Mutating a nanobody against a FeoA-like protein

The target is the ferrous iron transporter FeoA-like domain-containing protein from Pseudomonadota, possibly a single domain of it.

Target sequence: MSEEAEIESDIGKIYRILSLRKCPLSQRVSLYTRGIIPGKEIRLRQISPLGDPLIVEINQQTFAINRDMWSCFDLEECRS

Starting nanobody, numbered sequentially along the chain: QVQLVESGGGVVQAGGSLRLSCAASGSTLPIYSMAWYRQAPGNVRRLVAAISSSTGRTNYEDSVRGRFTISRDNAENTVSLQMNSLKPEDTAIYYCNVVLPGPDGPFYEYSWGQGTQVTVSS

This is the structural model for those sequences.
Amino acid sequence: MSEEAEIESDIGKIYRILSLRKCPLSQRVSLYTRGIIPGKEIRLRQISPLGDPLIVEINQQTFAINRDMWSCFDLEECRS
Amino acid sequence: QVQLVESGGGVVQAGGSLRLSCAASGSTLPIYSMAWYRQAPGNVRRLVAAISSSTGRTNYEDSVRGRFTISRDNAENTVSLQMNSLKPEDTAIYYCNVVLPGPDGPFYEYSWGQGTQVTVSS
């Protein structure tokens, strides 16, 4: 029903970043500086207790990102 | 930057009560949410209770629901946790947490207090 329920079921899953084309340019620069780039794997570690922000992991580094930002990543789920 | 000052921990008999308090200072950015986490020896830090700064919406760990109450004072940027009917299993270091906008881009920053020990003896 809601995006909230789907995201909660995805906790722990690993995704590959296919593209950041939908992200605003200024945000893409910040993402690139942190190593969040196409080809990298990103894991949804947890959802903050009130639904936002999301806690994600890339290269063993943890980030808190805006929930709406998740939708601008073009992602492909990795099966494992 | 933001500083968190925790108080109210201590040693108490089972069935007793404690009130934890945490004041956030030094930030001009809006705080999105405030929370209490706890960590028992040998375990990971886990949520106890959280409260939204804008709506007052709350979330509680099941084991504390009905016994603990989180509250906030947005004018003072203070969060409190009233803990009643304490049990030995509540023994842990309790940490205050705030979520605020990060320095750039789409990121947020979690800020943590130093922790305050709560010990419940039987």
């Amino acid at each position: 029903m809601s995006e909230e329920a789907e995201i909660e079921s995805d906790i722990g899953k690993i995704y590959r970043i296919l593209s950041l084309r939908k992200c605003p340019l200024s945000q893409r620069v910040s993402l690139y500086t942190r190593g969040i780039i196409p080809g990298k794997e990103i894991r949804l570690r947890q959802i903050s207790p009130l639904g936002d922000p999301l806690i994600v992991e890339i290269n063993q580094q943890t980030f808190a990102i805006n929930r709406d930002m998740w939708s601008c990543f073009d992602l492909e789920e990795c099966r494992s | 930057q933001v500083q968190l000052v925790e108080s109210g921990g201590g040693v108490v008999q089972a069935g007793g009560s404690l009130r934890l308090s945490c004041a956030a200072s030094g930030s001009t950015l809006p705080i999105y949410s405030m929370a209490w986490y706890r960590q028992a020896p040998g375990n990971v830090r886990r949520l106890v209770a959280a409260i939204s700064s804008s709506t007052g919406r709350t979330n509680y760990e099941d084991s504390v629901r009905g016994r603990f109450t989180i509250s906030r004072d947005n004018a003072e940027n203070t969060v409190s946790l009233q803990m009643n009917s304490l049990k030995p299993e509540d023994t842990a270091i309790y940490y205050c947490n705030v979520v605020l906008p990060g320095p750039d881009g789409p990121f947020y920053e979690y800020s943590w207090g130093q922790g305050t020990q709560v010990t419940v003896s039987s």

Nothing here is measured: every structure and every effect on binding is a prediction.

Candidate 1. Relative to the starting design, our first reference, S52N+R57P is predicted to make the nanobody a far poorer binder. Both positions lie in CDR2, where Ser52 grazes target Leu50 and Arg57 hydrogen-bonds to that residue's backbone. The variant has no reliable pose. Proline cannot donate the bond and may distort CDR2, but the two mutations cannot be judged separately.

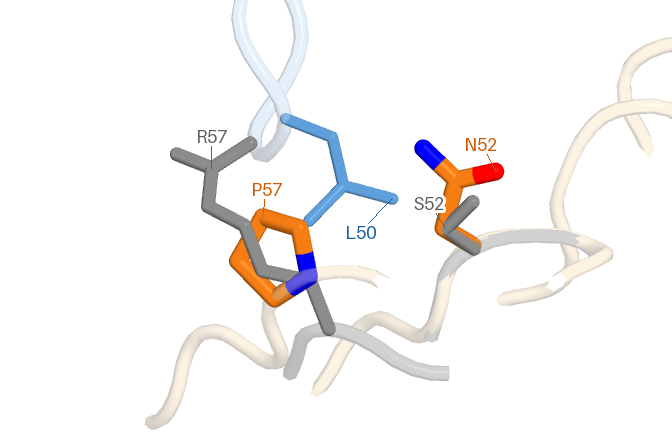
S52N+R57P overlaid on the reference pose near target Leu50, with old side chains gray, new ones orange and target residues blue. Throughout, dashed lines are the polar contacts of just the one model drawn; a bond that most other predictions lack is treated as absent in the text.

Candidate 2. The binder is altered by F107T, and its predicted grip is greatly loosened. Phe107 in CDR3 nestles among target Ser30, Leu31 and Arg34 on a helix, Ile36 in a loop, and Phe63 and Ile65 on a strand. With threonine, no dependable complex emerges. A small, partly polar side chain probably leaves this largely hydrophobic pocket unfilled.

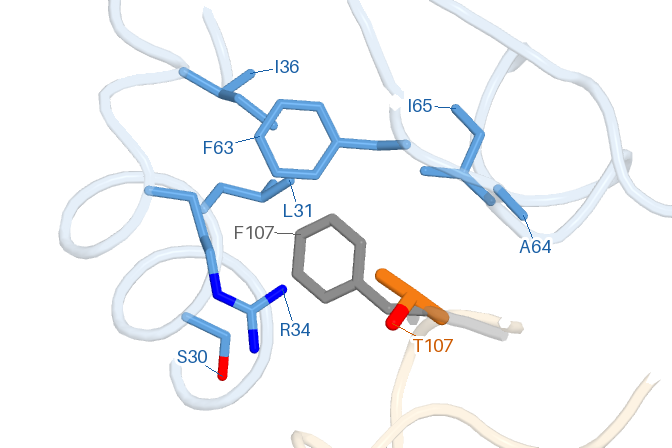
F107T overlaid on the reference pose, with target Leu31, Arg34, Ile36, Phe63 and Ile65.

Candidate 3. All told, the S52R variant is expected to bind more strongly, and it becomes the reference. Where serine only brushes target Leu50, arginine lies against it and hydrogen-bonds to its backbone. Binder Tyr32 also gains a hydrogen bond to target Asp52. The longer side chain plausibly helps at this stage by securing more of that target loop.

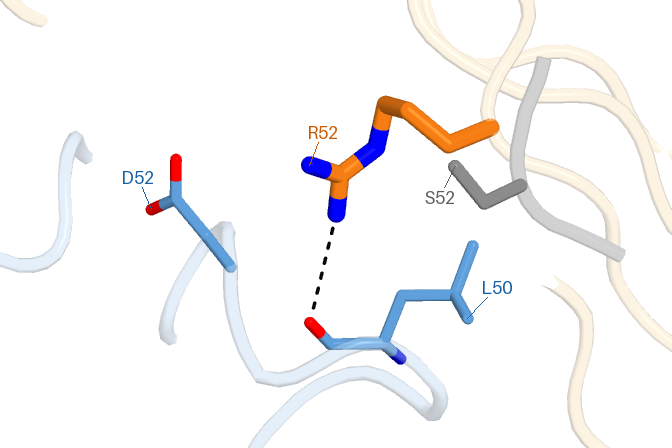
S52R beside target Leu50 and Asp52.

Candidate 4. The F107S mutation severely compromises predicted affinity, and the reference stands. Serine replaces the ring that spans the target pocket from Leu31 and Arg34 to Phe63 and Ile65, and the binder cannot be placed with confidence. As with threonine, the likely cause is lost hydrophobic bulk, which the newly added Arg52 does not offset.

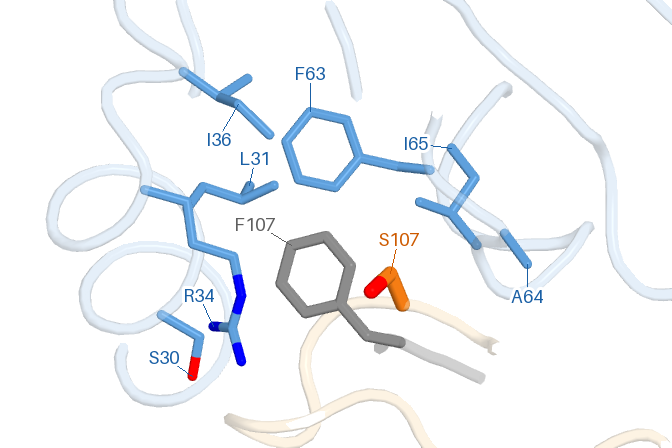
F107S overlaid on the reference pose, with target Leu31, Arg34, Ile36, Phe63 and Ile65.

Candidate 5. Our model suggests that Y108D greatly hinders recognition of the target, so it is dropped. Tyr108 in CDR3 rests on target Pro53, Ala64, Ile65 and Asn66, hydrogen-bonds to target Asp52, and pairs its backbone with that of Ala64. The variant's pose is uncertain. Aspartate removes the broad aromatic surface and may also be repelled by Asp52.

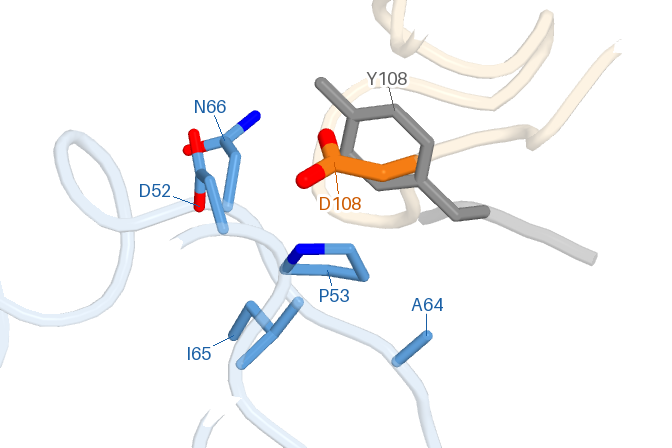
Y108D among target Asp52, Pro53, Ala64, Ile65 and Asn66.

Candidate 6. Relative to the reference, R52S+Y110P makes the nanobody a much poorer binder in the model, and neither mutation is kept. R52S gives up arginine's hold on target Leu50. Y110P removes a CDR3 tyrosine that hydrogen-bonds to target Ser48 and covers Pro53, Ile55 and Ala64. No trustworthy pose remains, and this pair alone cannot show how the loss is shared.

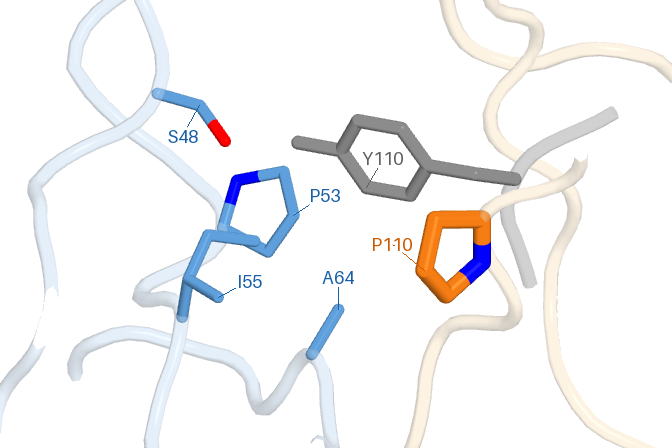
Y110P with target Ser48, Pro53, Ile55 and Ala64.

Candidate 7. The binder is altered by Y110P alone, and its computed grip is again greatly loosened. Even with Arg52 retained, the complex cannot be modelled reliably, so the proline is enough to cause a large loss in this background. It lacks tyrosine's reach toward target Ser48 and Ile55, contacts on which this reference may depend. Tyr110 stays.

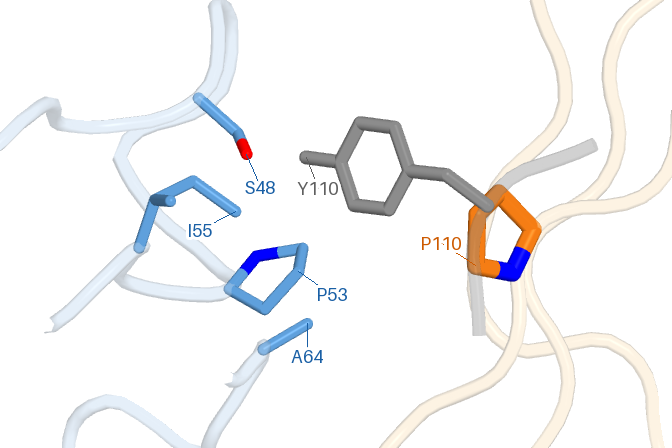
Y110P alone, facing target Ser48, Pro53, Ile55 and Ala64.

Candidate 8. All told, the R52H variant is predicted to bind more weakly, and arginine is retained. Histidine still leans on target Leu50 but makes no hydrogen bond to its backbone, and binder Tyr108 loses its bond to target Asp52. The shorter, stiffer side chain may support this part of the interface less well in the present background.

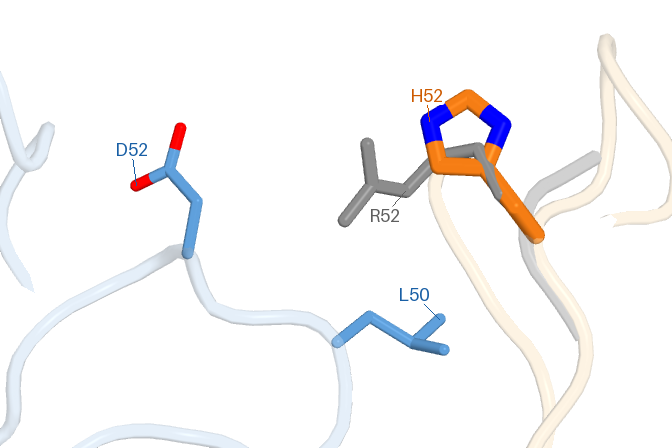
R52H beside target Leu50 and Asp52.

Candidate 9. The Y32N+P106V pair boosts predicted affinity, and both mutations enter the reference. In CDR1, Tyr32 packs against and hydrogen-bonds to target Asp52, whereas asparagine hardly reaches it. In CDR3, Val106 keeps proline's contacts with target Gln27 and Met69 and its backbone bond with Asn66, while adding Leu31. Binder Gly105 gains a backbone hydrogen bond to Asn66 too. A better seated CDR3 could explain the gain, though neither mutation is isolated.

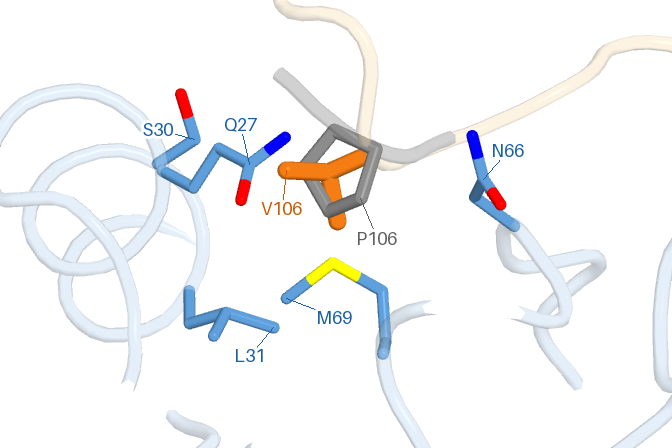
P106V with target Gln27, Ser30, Leu31, Asn66 and Met69.

Candidate 10. Our model suggests that P101I enhances recognition of the target, and it is carried forward. Neither proline nor isoleucine at this CDR3 position touches the target consistently. Binder Tyr108 gains packing against target Asp52 and loses it against Ile65. Releasing proline's backbone constraint may let the loop settle differently, but the contacts do not clearly explain the improvement.

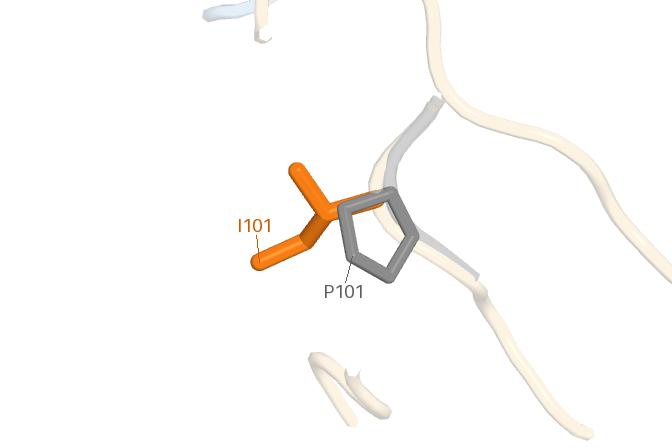
P101I, with no target residue close enough to be drawn.

Candidate 11. Relative to the reference, E109T yields a roughly equivalent binder in the prediction and is not adopted. Position 109 lies between two contacting CDR3 tyrosines, yet neither glutamate nor threonine engages the target steadily. Its negative charge seems to matter little.

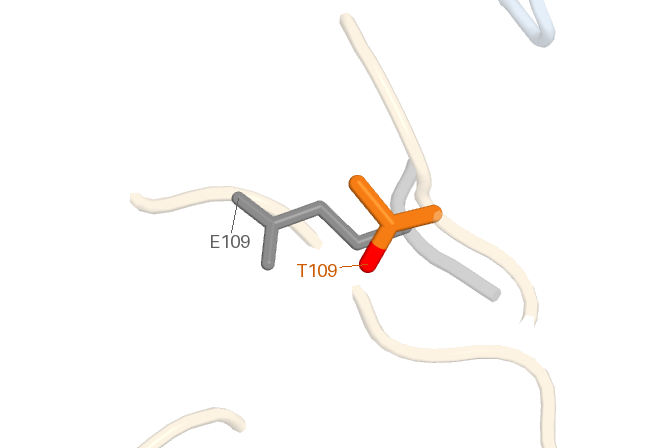
E109T, with no target residue near enough to appear.

Candidate 12. The binder is altered by Y110P, now in the updated reference, and its predicted grip stays about as it was. Proline touches only target Ala64, giving up the hydrogen bond to Ser48 and the packing against Pro53 and Ile55. The same mutation is very costly in candidate 7, so the intervening changes at binder positions 32, 101 and 106 apparently make tyrosine dispensable. With no gain, the reference is unchanged.

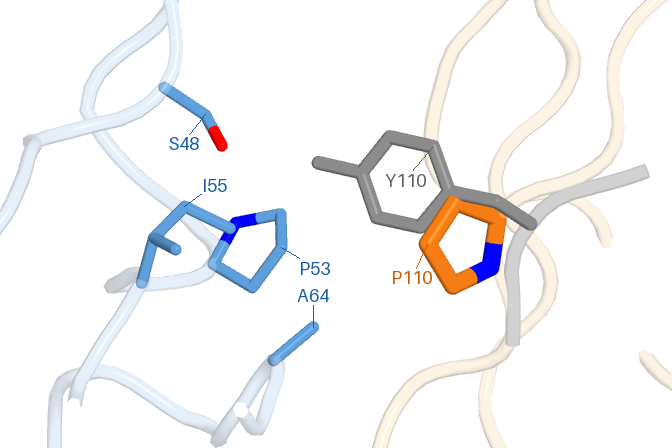
Y110P near target Ser48, Pro53, Ile55 and Ala64.

Candidate 13. All told, the N32G variant is expected to bind more weakly and is set aside. Asn32 only skims target Asp52 and Pro53, and glycine makes no lasting contact. The larger changes are in CDR2, where binder Arg52 loses a hydrogen bond to the backbone of target Asp52, and Arg57 loses its bond to that of Leu50. Glycine may loosen CDR1 and, through it, the neighboring loop.

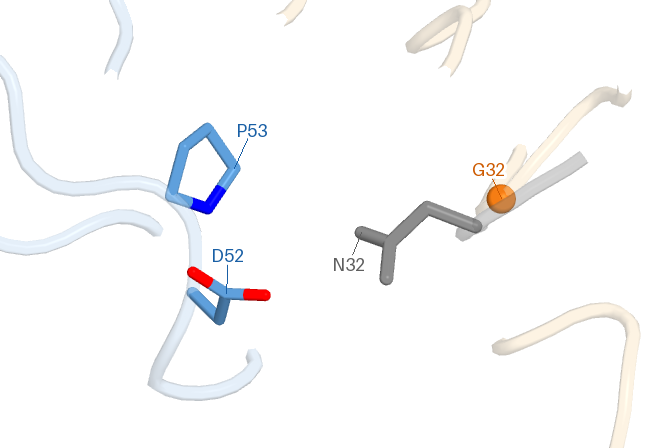
N32G beside target Asp52 and Pro53.

Candidate 14. The S33G+Y110V pair largely spares predicted affinity, leaving the reference in place. Glycine removes the faint contact of CDR1 Ser33 with target Leu50. Valine trades tyrosine's contacts with target Ser48, Pro53, Ile55 and Ala64 for a light touch on Ala64. Binder Arg52 also loses its bond to the target Asp52 backbone, which suggests that this loss alone does not account for candidate 13.

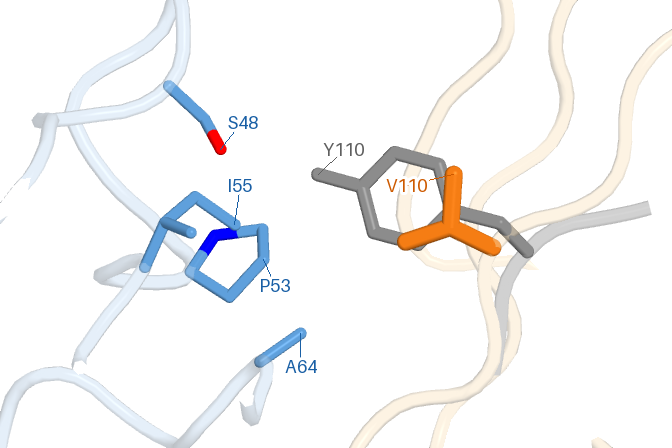
Y110V with target Ser48, Pro53, Ile55 and Ala64.

Candidate 15. Our model suggests that V106P+Y110E strongly hinders recognition, and both mutations are discarded. Pro106 keeps most of valine's contacts but loses target Ser30, while Glu110 has no stable partner. Binder Gly105 and Arg52 lose hydrogen bonds to target Asn66 and Asp52, respectively. A new salt bridge from binder Asp104 to target Arg34 does not compensate, nor do added Tyr108 contacts with target Ile65 and Asn66. Proline may reshape CDR3, or glutamate may suit the nonpolar patch around target Ile55 poorly; the effects are not separated.

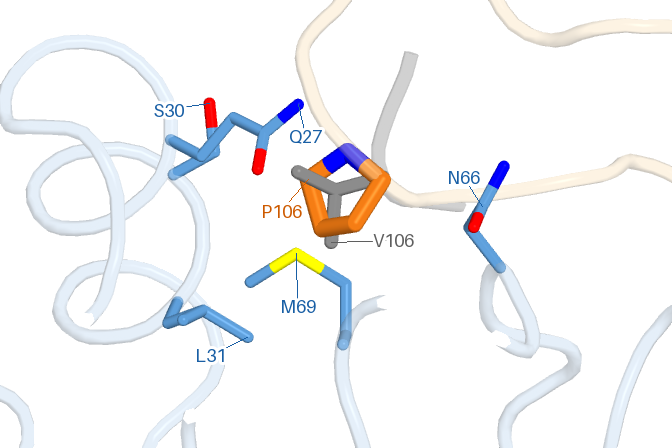
V106P with target Gln27, Ser30, Leu31, Asn66 and Met69.

Candidate 16. Relative to the reference, F107I makes the nanobody a poorer predicted binder, so phenylalanine stays. Isoleucine still meets target Arg34 and Phe63 but no longer reaches Ser30, Leu31, Ile36 or Ile65. Binder Asp104 forms the salt bridge with Arg34, again without making up the difference. Hydrophobic character alone seems insufficient, and the pocket probably needs the ring's size and shape.

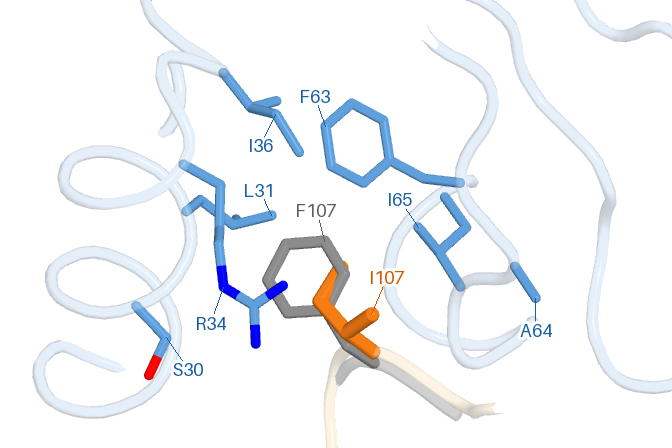
F107I among target Ser30, Leu31, Arg34, Ile36, Phe63 and Ile65.

Candidate 17. The binder is altered by Y110V alone, and its modelled grip is essentially unchanged, so the reference holds. Valine merely brushes target Ala64 and gives up Ser48, Pro53 and Ile55, while binder Tyr108 regains contact with target Ile65. This agrees with candidates 12 and 14: the present reference tolerates a small nonpolar residue here.

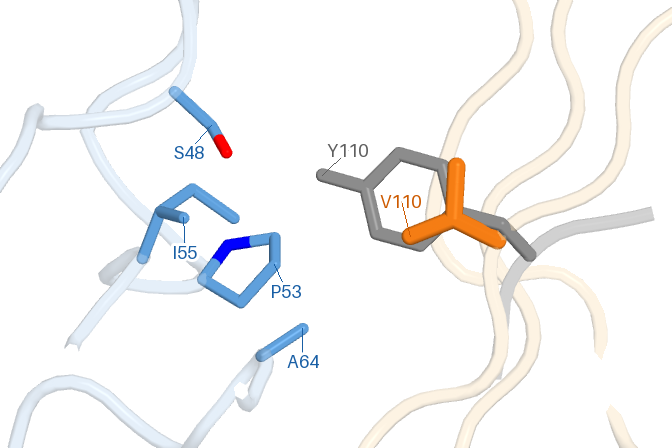
Y110V alone, near target Ser48, Pro53, Ile55 and Ala64.

Candidate 18. All told, the Y108N variant is predicted to bind more weakly and is not kept. Asparagine preserves the backbone pairing with target Ala64 and the contact with Pro53, but loses tyrosine's interactions with Asp52 and Asn66. Binder Asn32 picks up a hydrogen bond to target Asp52, while Gly105 loses its bond to Asn66. Since aspartate also fares poorly here, the long aromatic side chain probably matters beyond the backbone pairing.

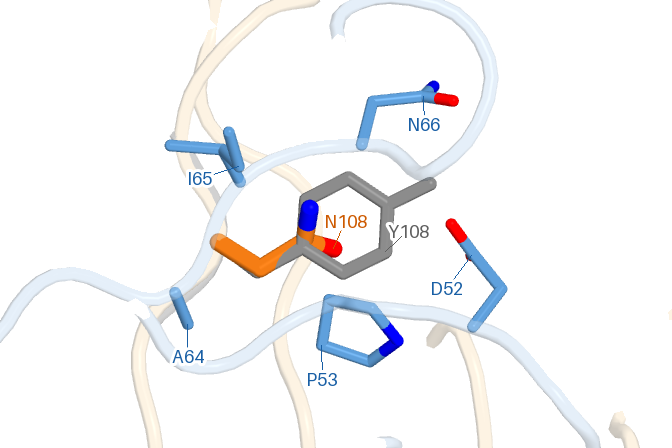
Y108N among target Asp52, Pro53, Ala64, Ile65 and Asn66.

Candidate 19. The R52E mutation roughly spares computed affinity and is not adopted. Arginine lies against target Leu50 and hydrogen-bonds to the backbones of Leu50 and Asp52, whereas glutamate just grazes Leu50. The contacts do not explain why this loss and the charge reversal cost so little. Arginine's earlier advantage over serine and histidine may fade once the other mutations are present.

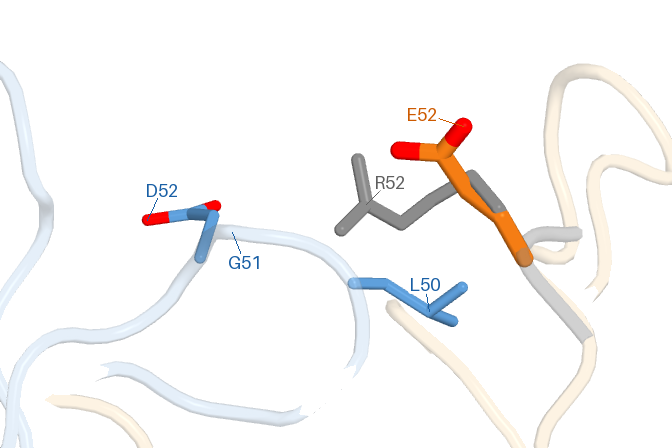
R52E beside target Leu50, Gly51 and Asp52.

The best design overall is candidate 10, which carries Y32N+S52R+P101I+P106V. It has a confidently modelled interface and is predicted to bind far better than the starting nanobody.

Final sequence: QVQLVESGGGVVQAGGSLRLSCAASGSTLPINSMAWYRQAPGNVRRLVAAIRSSTGRTNYEDSVRGRFTISRDNAENTVSLQMNSLKPEDTAIYYCNVVLIGPDGVFYEYSWGQGTQVTVSS

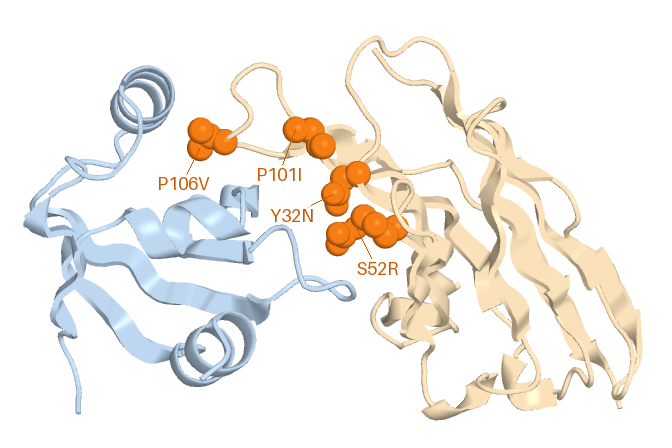
The whole final complex, with the target pale blue, the binder pale orange and the side chains that differ from the start as orange spheres.

The predictions favor a binder anchored by two aromatic CDR3 residues. Phe107 fills the target pocket lined by Ser30, Leu31, Arg34, Ile36, Phe63 and Ile65. Tyr108 covers target Pro53 and Asn66, hydrogen-bonds to Asp52, and pairs its backbone with Ala64. Next to them, nonpolar Val106 sits against target Gln27, Ser30, Leu31 and Met69, and the backbone of binder residues 105 and 106 bonds to target Asn66. Valine is favored in combination with Asn32, and isoleucine is preferred to proline at position 101 despite making no steady contact.

The target loop from Ser48 to Pro53 offers a second hold. Binder Leu47, Ala50 and Val99 supply nonpolar packing, while Arg52, Arg57 and Asn59 hydrogen-bond to its backbone. Arginine at 52 helps early, though glutamate does about as well in the final background. That background also accepts threonine at 109 and valine or proline at 110.

The predictions disfavor smaller side chains at binder positions 107 and 108, glycine at 32, and the pairs S52N+R57P and V106P+Y110E. Histidine at 52 and proline at 110 are also best avoided in a binder lacking the later mutations at 32, 101 and 106.